User: The target is a YqcC-like domain-containing protein from Pseudoalteromonas.

Target sequence: MSKNTQVNELLRRLTRVLIDAQLWLLTPIEPKKLLSSEPFFCDTLQFEQWLQFVFIPKLQQLLDARSPLPTKVSIAPMAEVHFSDHACFLSLHTVLSELDDTLSGGKAC

Starting minibinder: SKRWYRKYFKKFKKLFLKEFADKAKDAGVSEKSHEALVTQQVREVLKEHSKLVKKTGEAEKFAKLAAKKLRRNLKGILDFYGEERKLKQ

Backbone model:
Amino acid sequence: MSKNTQVNELLRRLTRVLIDAQLWLLTPIEPKKLLSSEPFFCDTLQFEQWLQFVFIPKLQQLLDARSPLPTKVSIAPMAEVHFSDHACFLSLHTVLSELDDTLSGGKAC
Amino acid sequence: SKRWYRKYFKKFKKLFLKEFADKAKDAGVSEKSHEALVTQQVREVLKEHSKLVKKTGEAEKFAKLAAKKLRRNLKGILDFYGEERKLKQ
């Protein structure tokens, strides 16, 4: 399975985890909140909102354009901080760890 | 193991703020965000390892393992932010 195909599948799994955990918002995010210059937009977004409105769309854009994917990704530690006591933690941490490994350890297509 | 947690929280927060200060600055991370990232990681990693110290009594072993995990986590987070920043428009 190619890296791009595997990343596509992992993004769908991530979306599913967020929806099943009732963390996926059904309304648009306020555009001002997308103007942050802080890591993970921590001043304007919750971590799961950063995943939904920043991370997933950016990776999908790169995949659709066949542009290079990032090769130094570490987002699972943020799930540890924000979700360690949450019922979805195992599912969320697993998919984010696989994304970290695939993006950071996989070969480019 | 509350004493173990308090001891190493203070020690590792100070240590890793200093150790990663240059890397955070080079990645464009504000001082406020750098402190928040370090504090959050130290808190969570020590919370997890403090349970293992309580169970086993192996205070020095789990301090070393926590430090190793903290270095890996903080390096990875800052590497990612540095790369993500280069991708922004």

Expert: All structures and outcomes discussed here are computed predictions, plausible but not verified by measurement.

User: What does K88L do to the binder?

Expert: It comes out far behind in the prediction. The binder's Lys88, in the C-terminal loop, only grazes the target's Ser36 and Phe41, yet with leucine the binder cannot be placed reliably on the target. Such light contacts do not explain so large a loss. Lysine stays.

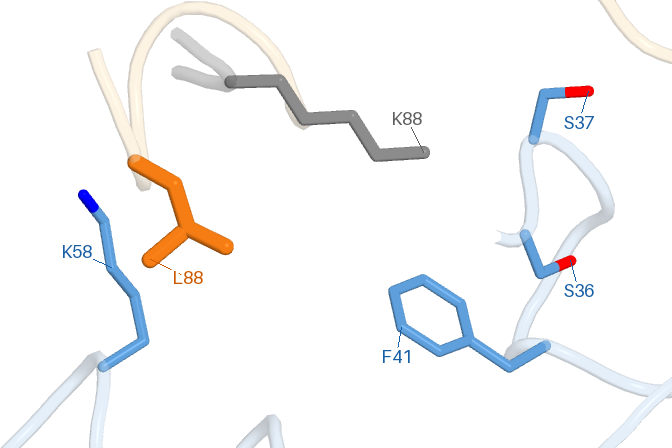
K88L laid onto the starting pose near the target's Ser36 and Phe41, with the old side chain gray, the new one orange and target residues blue. Here and below, any dashes link polar atoms that lie close in one sampled model; the discussion ignores those that don't recur across predictions.

User: What about Y81W, in helix 3?

Expert: This substitution is expected to help. The binder's Tyr81 hydrogen-bonds to the backbone of the target's Ser37 and rests against Glu38 and Pro39 in the same loop. Tryptophan gives up the hydrogen bond, keeps the other contacts and reaches the target's Phe41. A broader ring probably suits this loop of proline and aromatic residues. The variant becomes the parent, the design on which further substitutions are made.

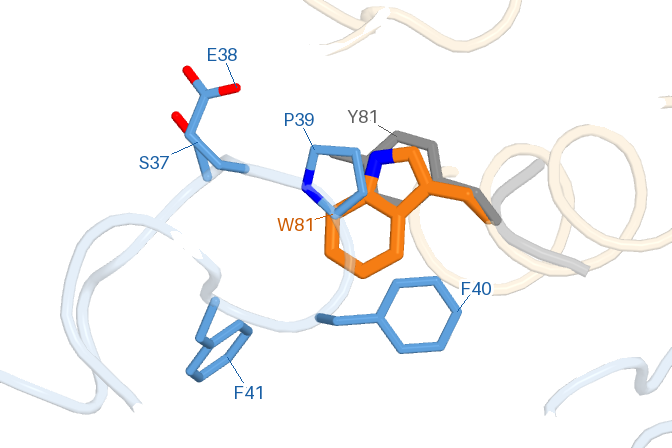
Y81W beside the target's Ser37, Glu38, Pro39 and Phe41.

User: How does D79E fare?

Expert: It is a large predicted loss. The binder's Asp79, in helix 3, lies against the target's Lys72, which glutamate hardly touches. The charge is unchanged, so the extra length may spoil the fit. New contacts elsewhere, from the binder's Gln41 to the target's Val81 and from the binder's Lys88 to the target's Ser36 and Phe41, do not compensate. The parent keeps aspartate.

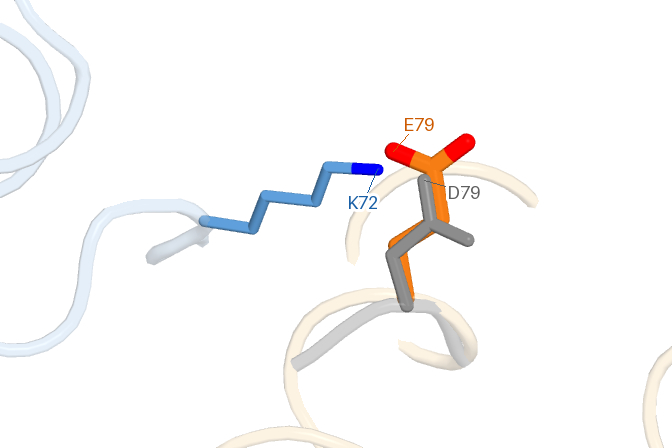
D79E with the target's Lys72.

User: And F80S, next door?

Expert: It is predicted to be strongly deleterious. The binder's Phe80 sits among the target's Phe40, Trp50, Lys72, Val73 and Ile75, a mostly hydrophobic group. With serine, no dependable binding arrangement emerges. A small polar side chain presumably leaves that space unfilled, so phenylalanine is retained.

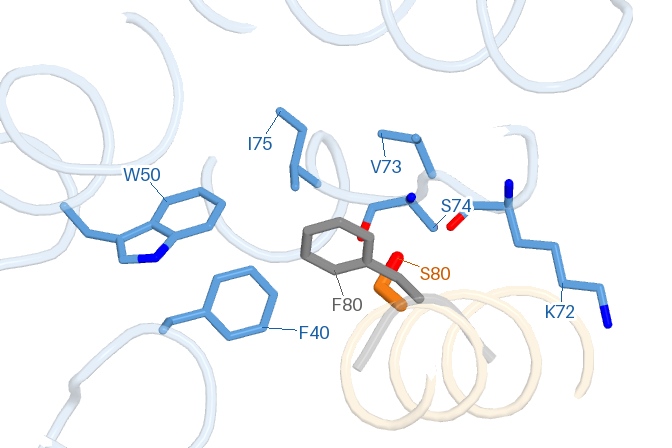
F80S laid onto the parent's pose, among the target's Phe40, Trp50, Lys72, Val73 and Ile75.

User: What happens with G76H?

Expert: The variant is far inferior by the score and is dropped. The binder's Gly76, in helix 3, just brushes the target's Ser74, and histidine leaves the binder's placement uncertain. Glycine has only a hydrogen for a side chain, so it may allow a close approach that a ring would obstruct.

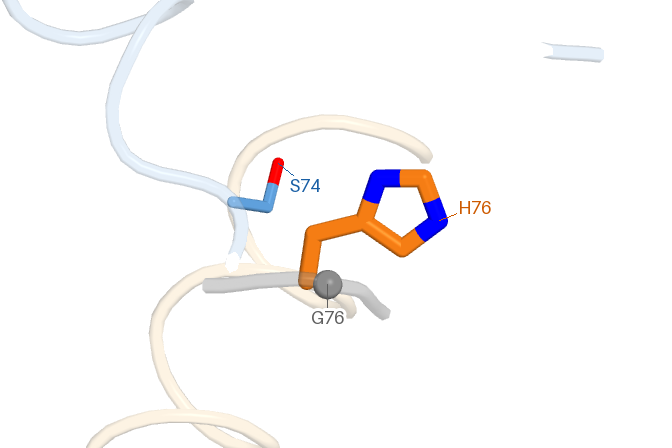
G76H with the target's Ser74.

User: How about K47Q, in helix 2?

Expert: That is expected to hurt badly. The binder's Lys47 forms a salt bridge with the target's Asp85, and the glutamine variant has no well-defined position on the target. Glutamine can hydrogen-bond but carries no charge, which suggests that the charge pairing matters. Lysine remains.

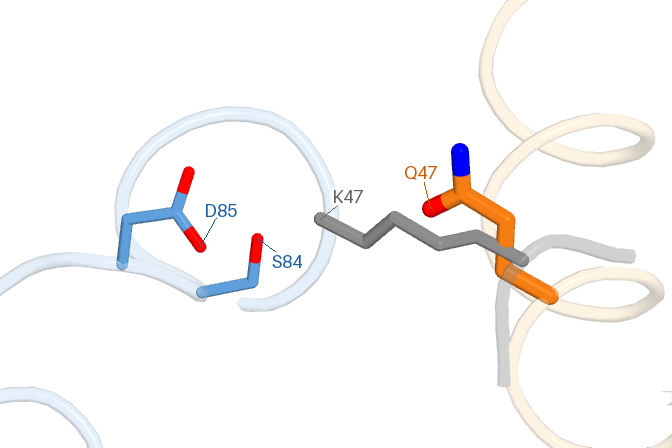
K47Q near the target's Ser84 and Asp85.

User: What does E44L do?

Expert: It falls far behind the parent in the prediction and is set aside. The binder's Glu44, in helix 2, lies against the target's Glu80 and Val81 and hydrogen-bonds to its Ser84. With leucine, the model cannot settle on a complex. Leucine could offer nonpolar contact but no side-chain hydrogen bond, so the site probably needs a polar tip.

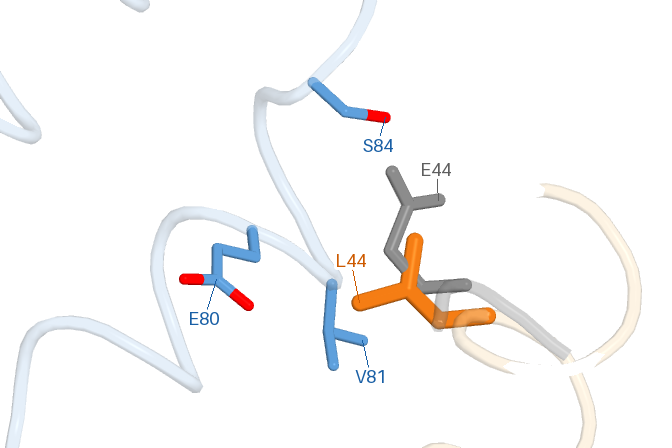
E44L with the target's Glu80, Val81 and Ser84.

User: And E44Q at the same position?

Expert: This is a predicted gain. The binder's Gln44 keeps the contacts with the target's Glu80, Val81 and Ser84, and adds a hydrogen bond to the backbone of that Glu80. An amide can donate a hydrogen bond where a carboxylate cannot, and it removes a negative charge beside an acidic residue; either could contribute. Elsewhere, the binder's Glu83 gains a hydrogen bond to the target's Thr71, while the binder's Glu48 comes near the like-charged target Glu80. This variant is the new parent.

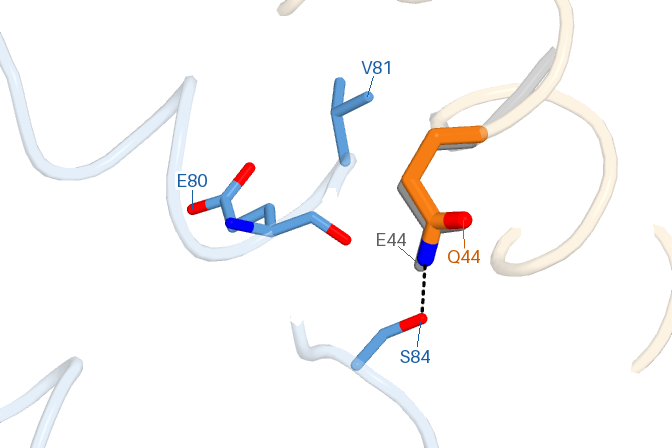
E44Q with the target's Glu80, Val81 and Ser84.

User: How does G76R compare with that parent?

Expert: It is far inferior by the score. Where the binder's Gly76 lightly meets the target's Ser74, arginine yields no trustworthy placement. Histidine and arginine differ in shape but fare alike, which points to a lack of room. Glycine stays.

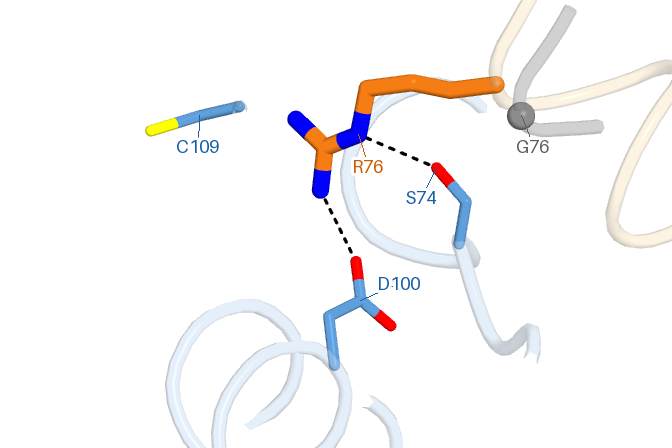
G76R with the target's Ser74, Asp100 and Cys109.

User: What about E84F, in helix 3?

Expert: It comes out far ahead in the prediction. The binder's Glu84 only skims the target's Lys58, whereas phenylalanine nestles against the target's Trp50, Val54, Phe55 and Lys58. The ring likely covers a hydrophobic helix surface that a carboxylate suits poorly. The binder's Trp81 also reaches the target's Trp50, and the backbone of binder Lys88 hydrogen-bonds to target Lys58, although binder Glu83 no longer rests against target Lys72. The substitution is carried forward.

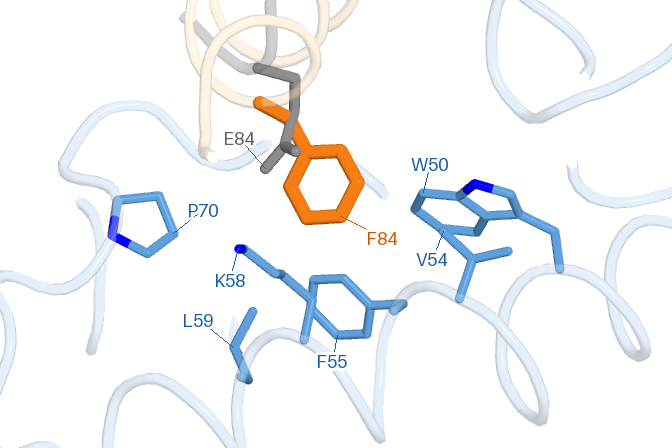
E84F with the target's Trp50, Val54, Phe55 and Lys58.

User: What is the effect of E83D?

Expert: It is predicted to be neutral. The binder's Glu83, in helix 3, contacts the target's Pro70 and hydrogen-bonds to the backbone of its Thr71 and Lys72, as well as to that threonine's side chain. The shorter aspartate keeps only a faint contact with the target's Lys72. Those bonds apparently add little overall, perhaps because water can replace them. The parent is unchanged.

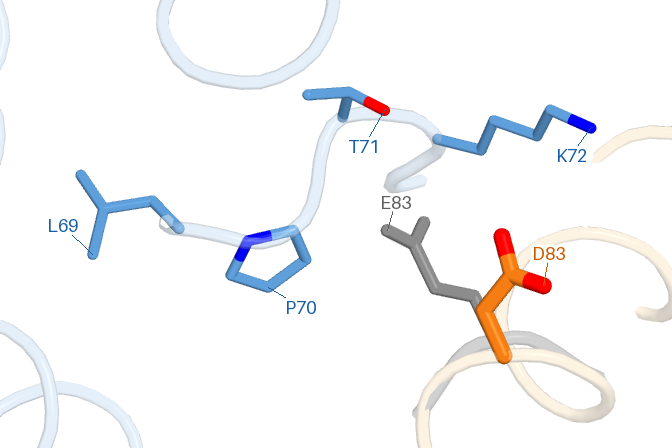
E83D beside the target's Pro70, Thr71 and Lys72.

User: And R43E?

Expert: The variant comes out level in the prediction and is not adopted. Neither arginine nor glutamate at this helix 2 position makes a lasting target contact, which probably explains why reversing the charge is tolerated. The hydrogen bond from the binder's Gln44 to the target's Glu80 backbone, which comes and goes between models, appears here.

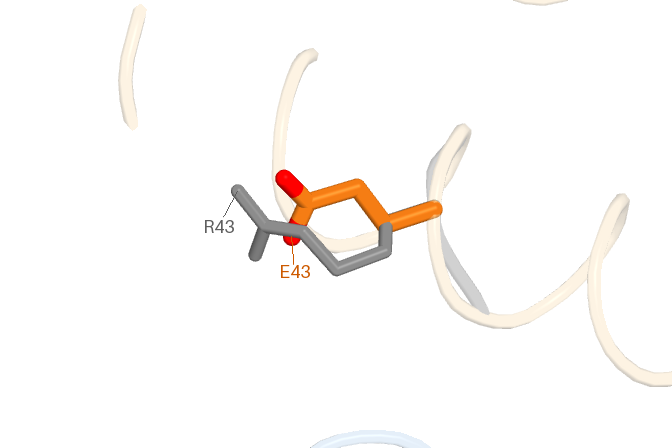
R43E, with no target residue close enough to be drawn.

User: What does Q89Y do at the binder's C terminus?

Expert: It is expected neither to help nor to hurt. Glutamine and tyrosine both make only glancing contact with the target's Lys58 and Gln61, so the ring seems to find no surface to settle on. The parent keeps glutamine.

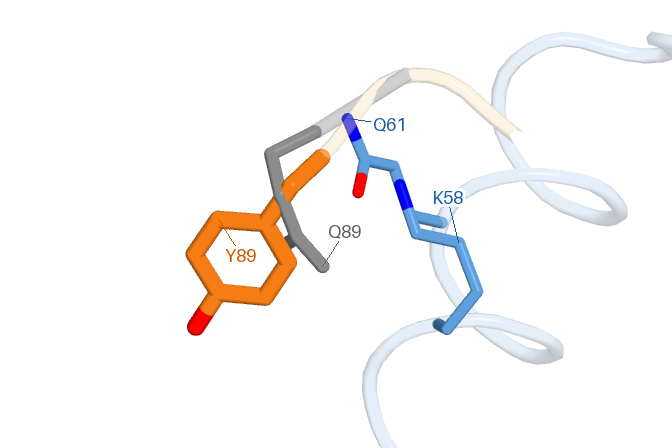
Q89Y near the target's Lys58 and Gln61.

User: How does E83I fare?

Expert: It is about equal to the parent by the score. Isoleucine loses glutamate's hydrogen bonds to the target's Thr71 and Lys72, and leans on the target's Pro70 and Lys72. Together with the aspartate variant, this suggests that the bonds are dispensable and the position tolerates quite different chemistry. The binder's Glu83 stays.

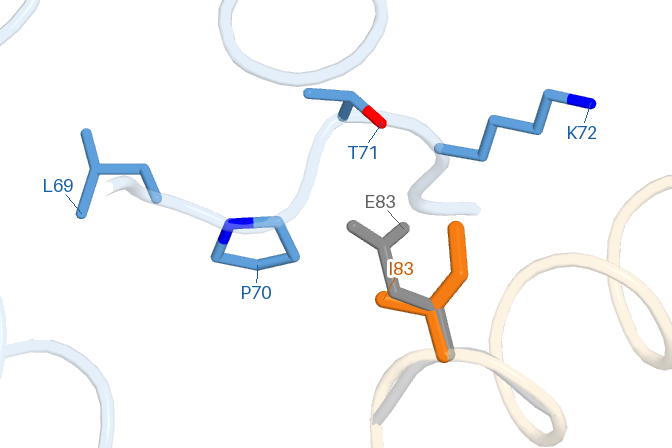
E83I beside the target's Pro70, Thr71 and Lys72.

User: What about G28L, in the loop before helix 2?

Expert: That is a predicted loss. The binder's Gly28 grazes the target's Ser37, while leucine makes no consistent contact, and the distant hydrogen bond from binder Glu83 to target Thr71 disappears. These contacts explain little, though glycine may permit a loop shape that leucine disfavors. The variant is not kept.

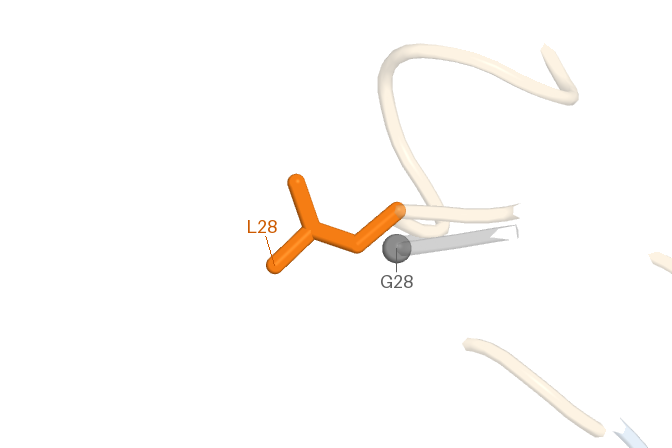
G28L, with no target residue close enough to be drawn.

User: What happens with F84Q?

Expert: It is expected to hurt greatly. Glutamine gives up the ring's contacts with the target's Trp50, Val54, Phe55 and Lys58, and merely brushes its Pro70. The contact of binder Trp81 with target Trp50 goes too, as does the backbone hydrogen bond from binder Lys88 to target Lys58, while binder Glu83 again rests against target Lys72. Since glutamine is uncharged, the benefit of phenylalanine seems to come from its hydrophobic ring more than from removing glutamate's charge. Phenylalanine stays.

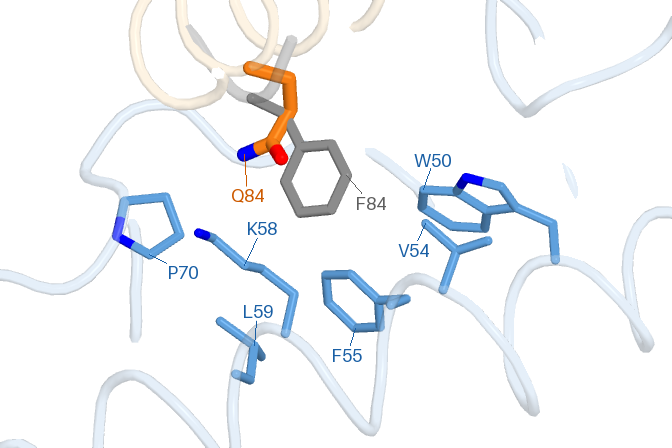
F84Q with the target's Trp50, Val54, Phe55, Lys58 and Pro70.

User: And K75R, in helix 3?

Expert: The substitution is predicted to be neutral. Neither side chain steadily engages the target, and both are positive, so the interface probably sees little difference. The intermittent bond from the binder's Gln44 to the target's Glu80 backbone shows up again. The parent stands.

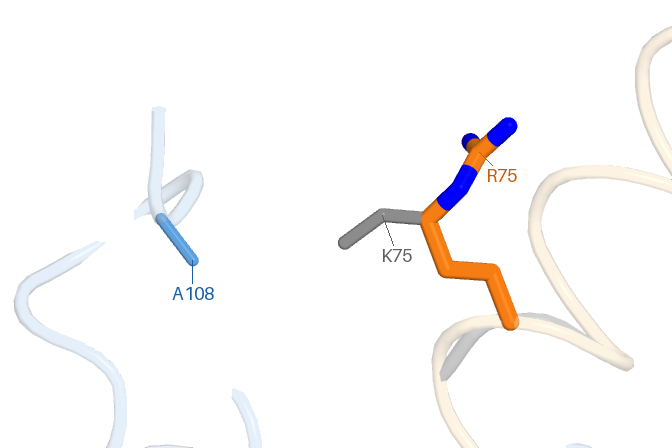
K75R with the target's Ala108.

User: How about F84K?

Expert: It brings a large predicted loss and is discarded. The parent's ring lies against the target's Trp50, Val54, Phe55 and Lys58, whereas the lysine variant cannot be positioned with confidence. Like glutamate and glutamine, lysine probably suits this hydrophobic patch poorly, and its charge may also repel the target's Lys58.

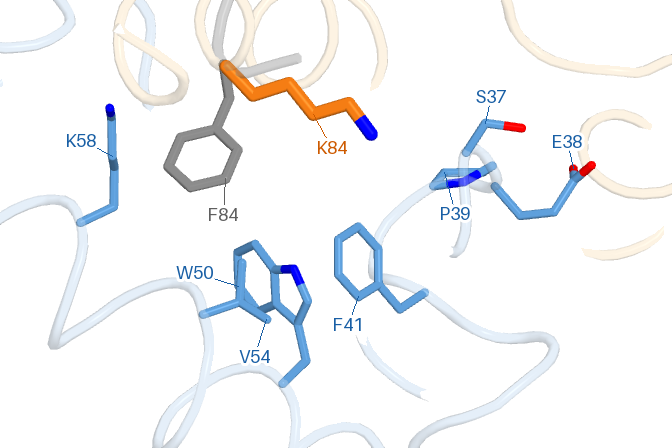
F84K laid onto the parent's pose, with target residues including Phe41, Trp50, Val54 and Lys58.

User: What does S30W do?

Expert: It comes out behind in the prediction. The binder's Ser30, in the loop before helix 2, hydrogen-bonds to the target's Glu38, while tryptophan finds no stable partner. The bulk appears to shift the interface: binder Glu31 meets target Pro39 and nears the like-charged target Glu38, which gains a hydrogen bond from the backbone of binder Ser33. Meanwhile, binder Val29 leaves target Pro39, and binder Ile77 leaves target Phe40 and Pro77. Serine is retained.

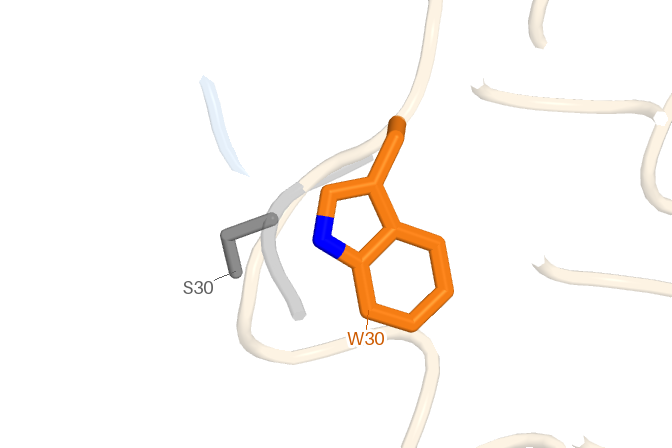
S30W with the parent laid onto the variant's pose and no target residue close enough to be drawn.

User: Which design is best overall?

Expert: The variant carrying Y81W, E44Q and E84F. It comes out far ahead of the start in the prediction, with a confidently modelled interface.

Final sequence: SKRWYRKYFKKFKKLFLKEFADKAKDAGVSEKSHEALVTQQVRQVLKEHSKLVKKTGEAEKFAKLAAKKLRRNLKGILDFWGEFRKLKQ

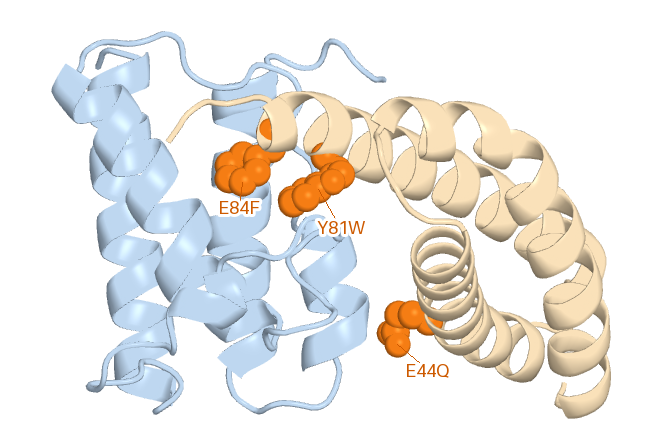
The whole final complex, with the target pale blue, the binder pale orange and the side chains from E44Q, Y81W and E84F as orange spheres.

User: What does this target want from a binder?

Expert: The predictions favor aromatic side chains on the binder's helix 3: Phe80 among the target's Phe40, Trp50, Val73 and Ile75; binder Trp81 along the target loop from Glu38 to Phe41; and binder Phe84 against the target's Trp50, Val54, Phe55 and Lys58.

Around that core, they favor well-matched polar residues. The binder's Gln44 offers a neutral amide to the target's Ser84, its Lys47 pairs with the target's Asp85, its short Asp79 meets the target's Lys72, and its small Ser30 bonds to the target's Glu38.

On the binder, they disfavor polar replacements at 80 and 84, bulk at Gly76, Gly28 and Ser30, a longer acid at 79, loss of the charge at 47, and leucine at 44 or 88. Binder positions 43, 75, 83 and 89 tolerate the substitutions tried, with no predicted gain.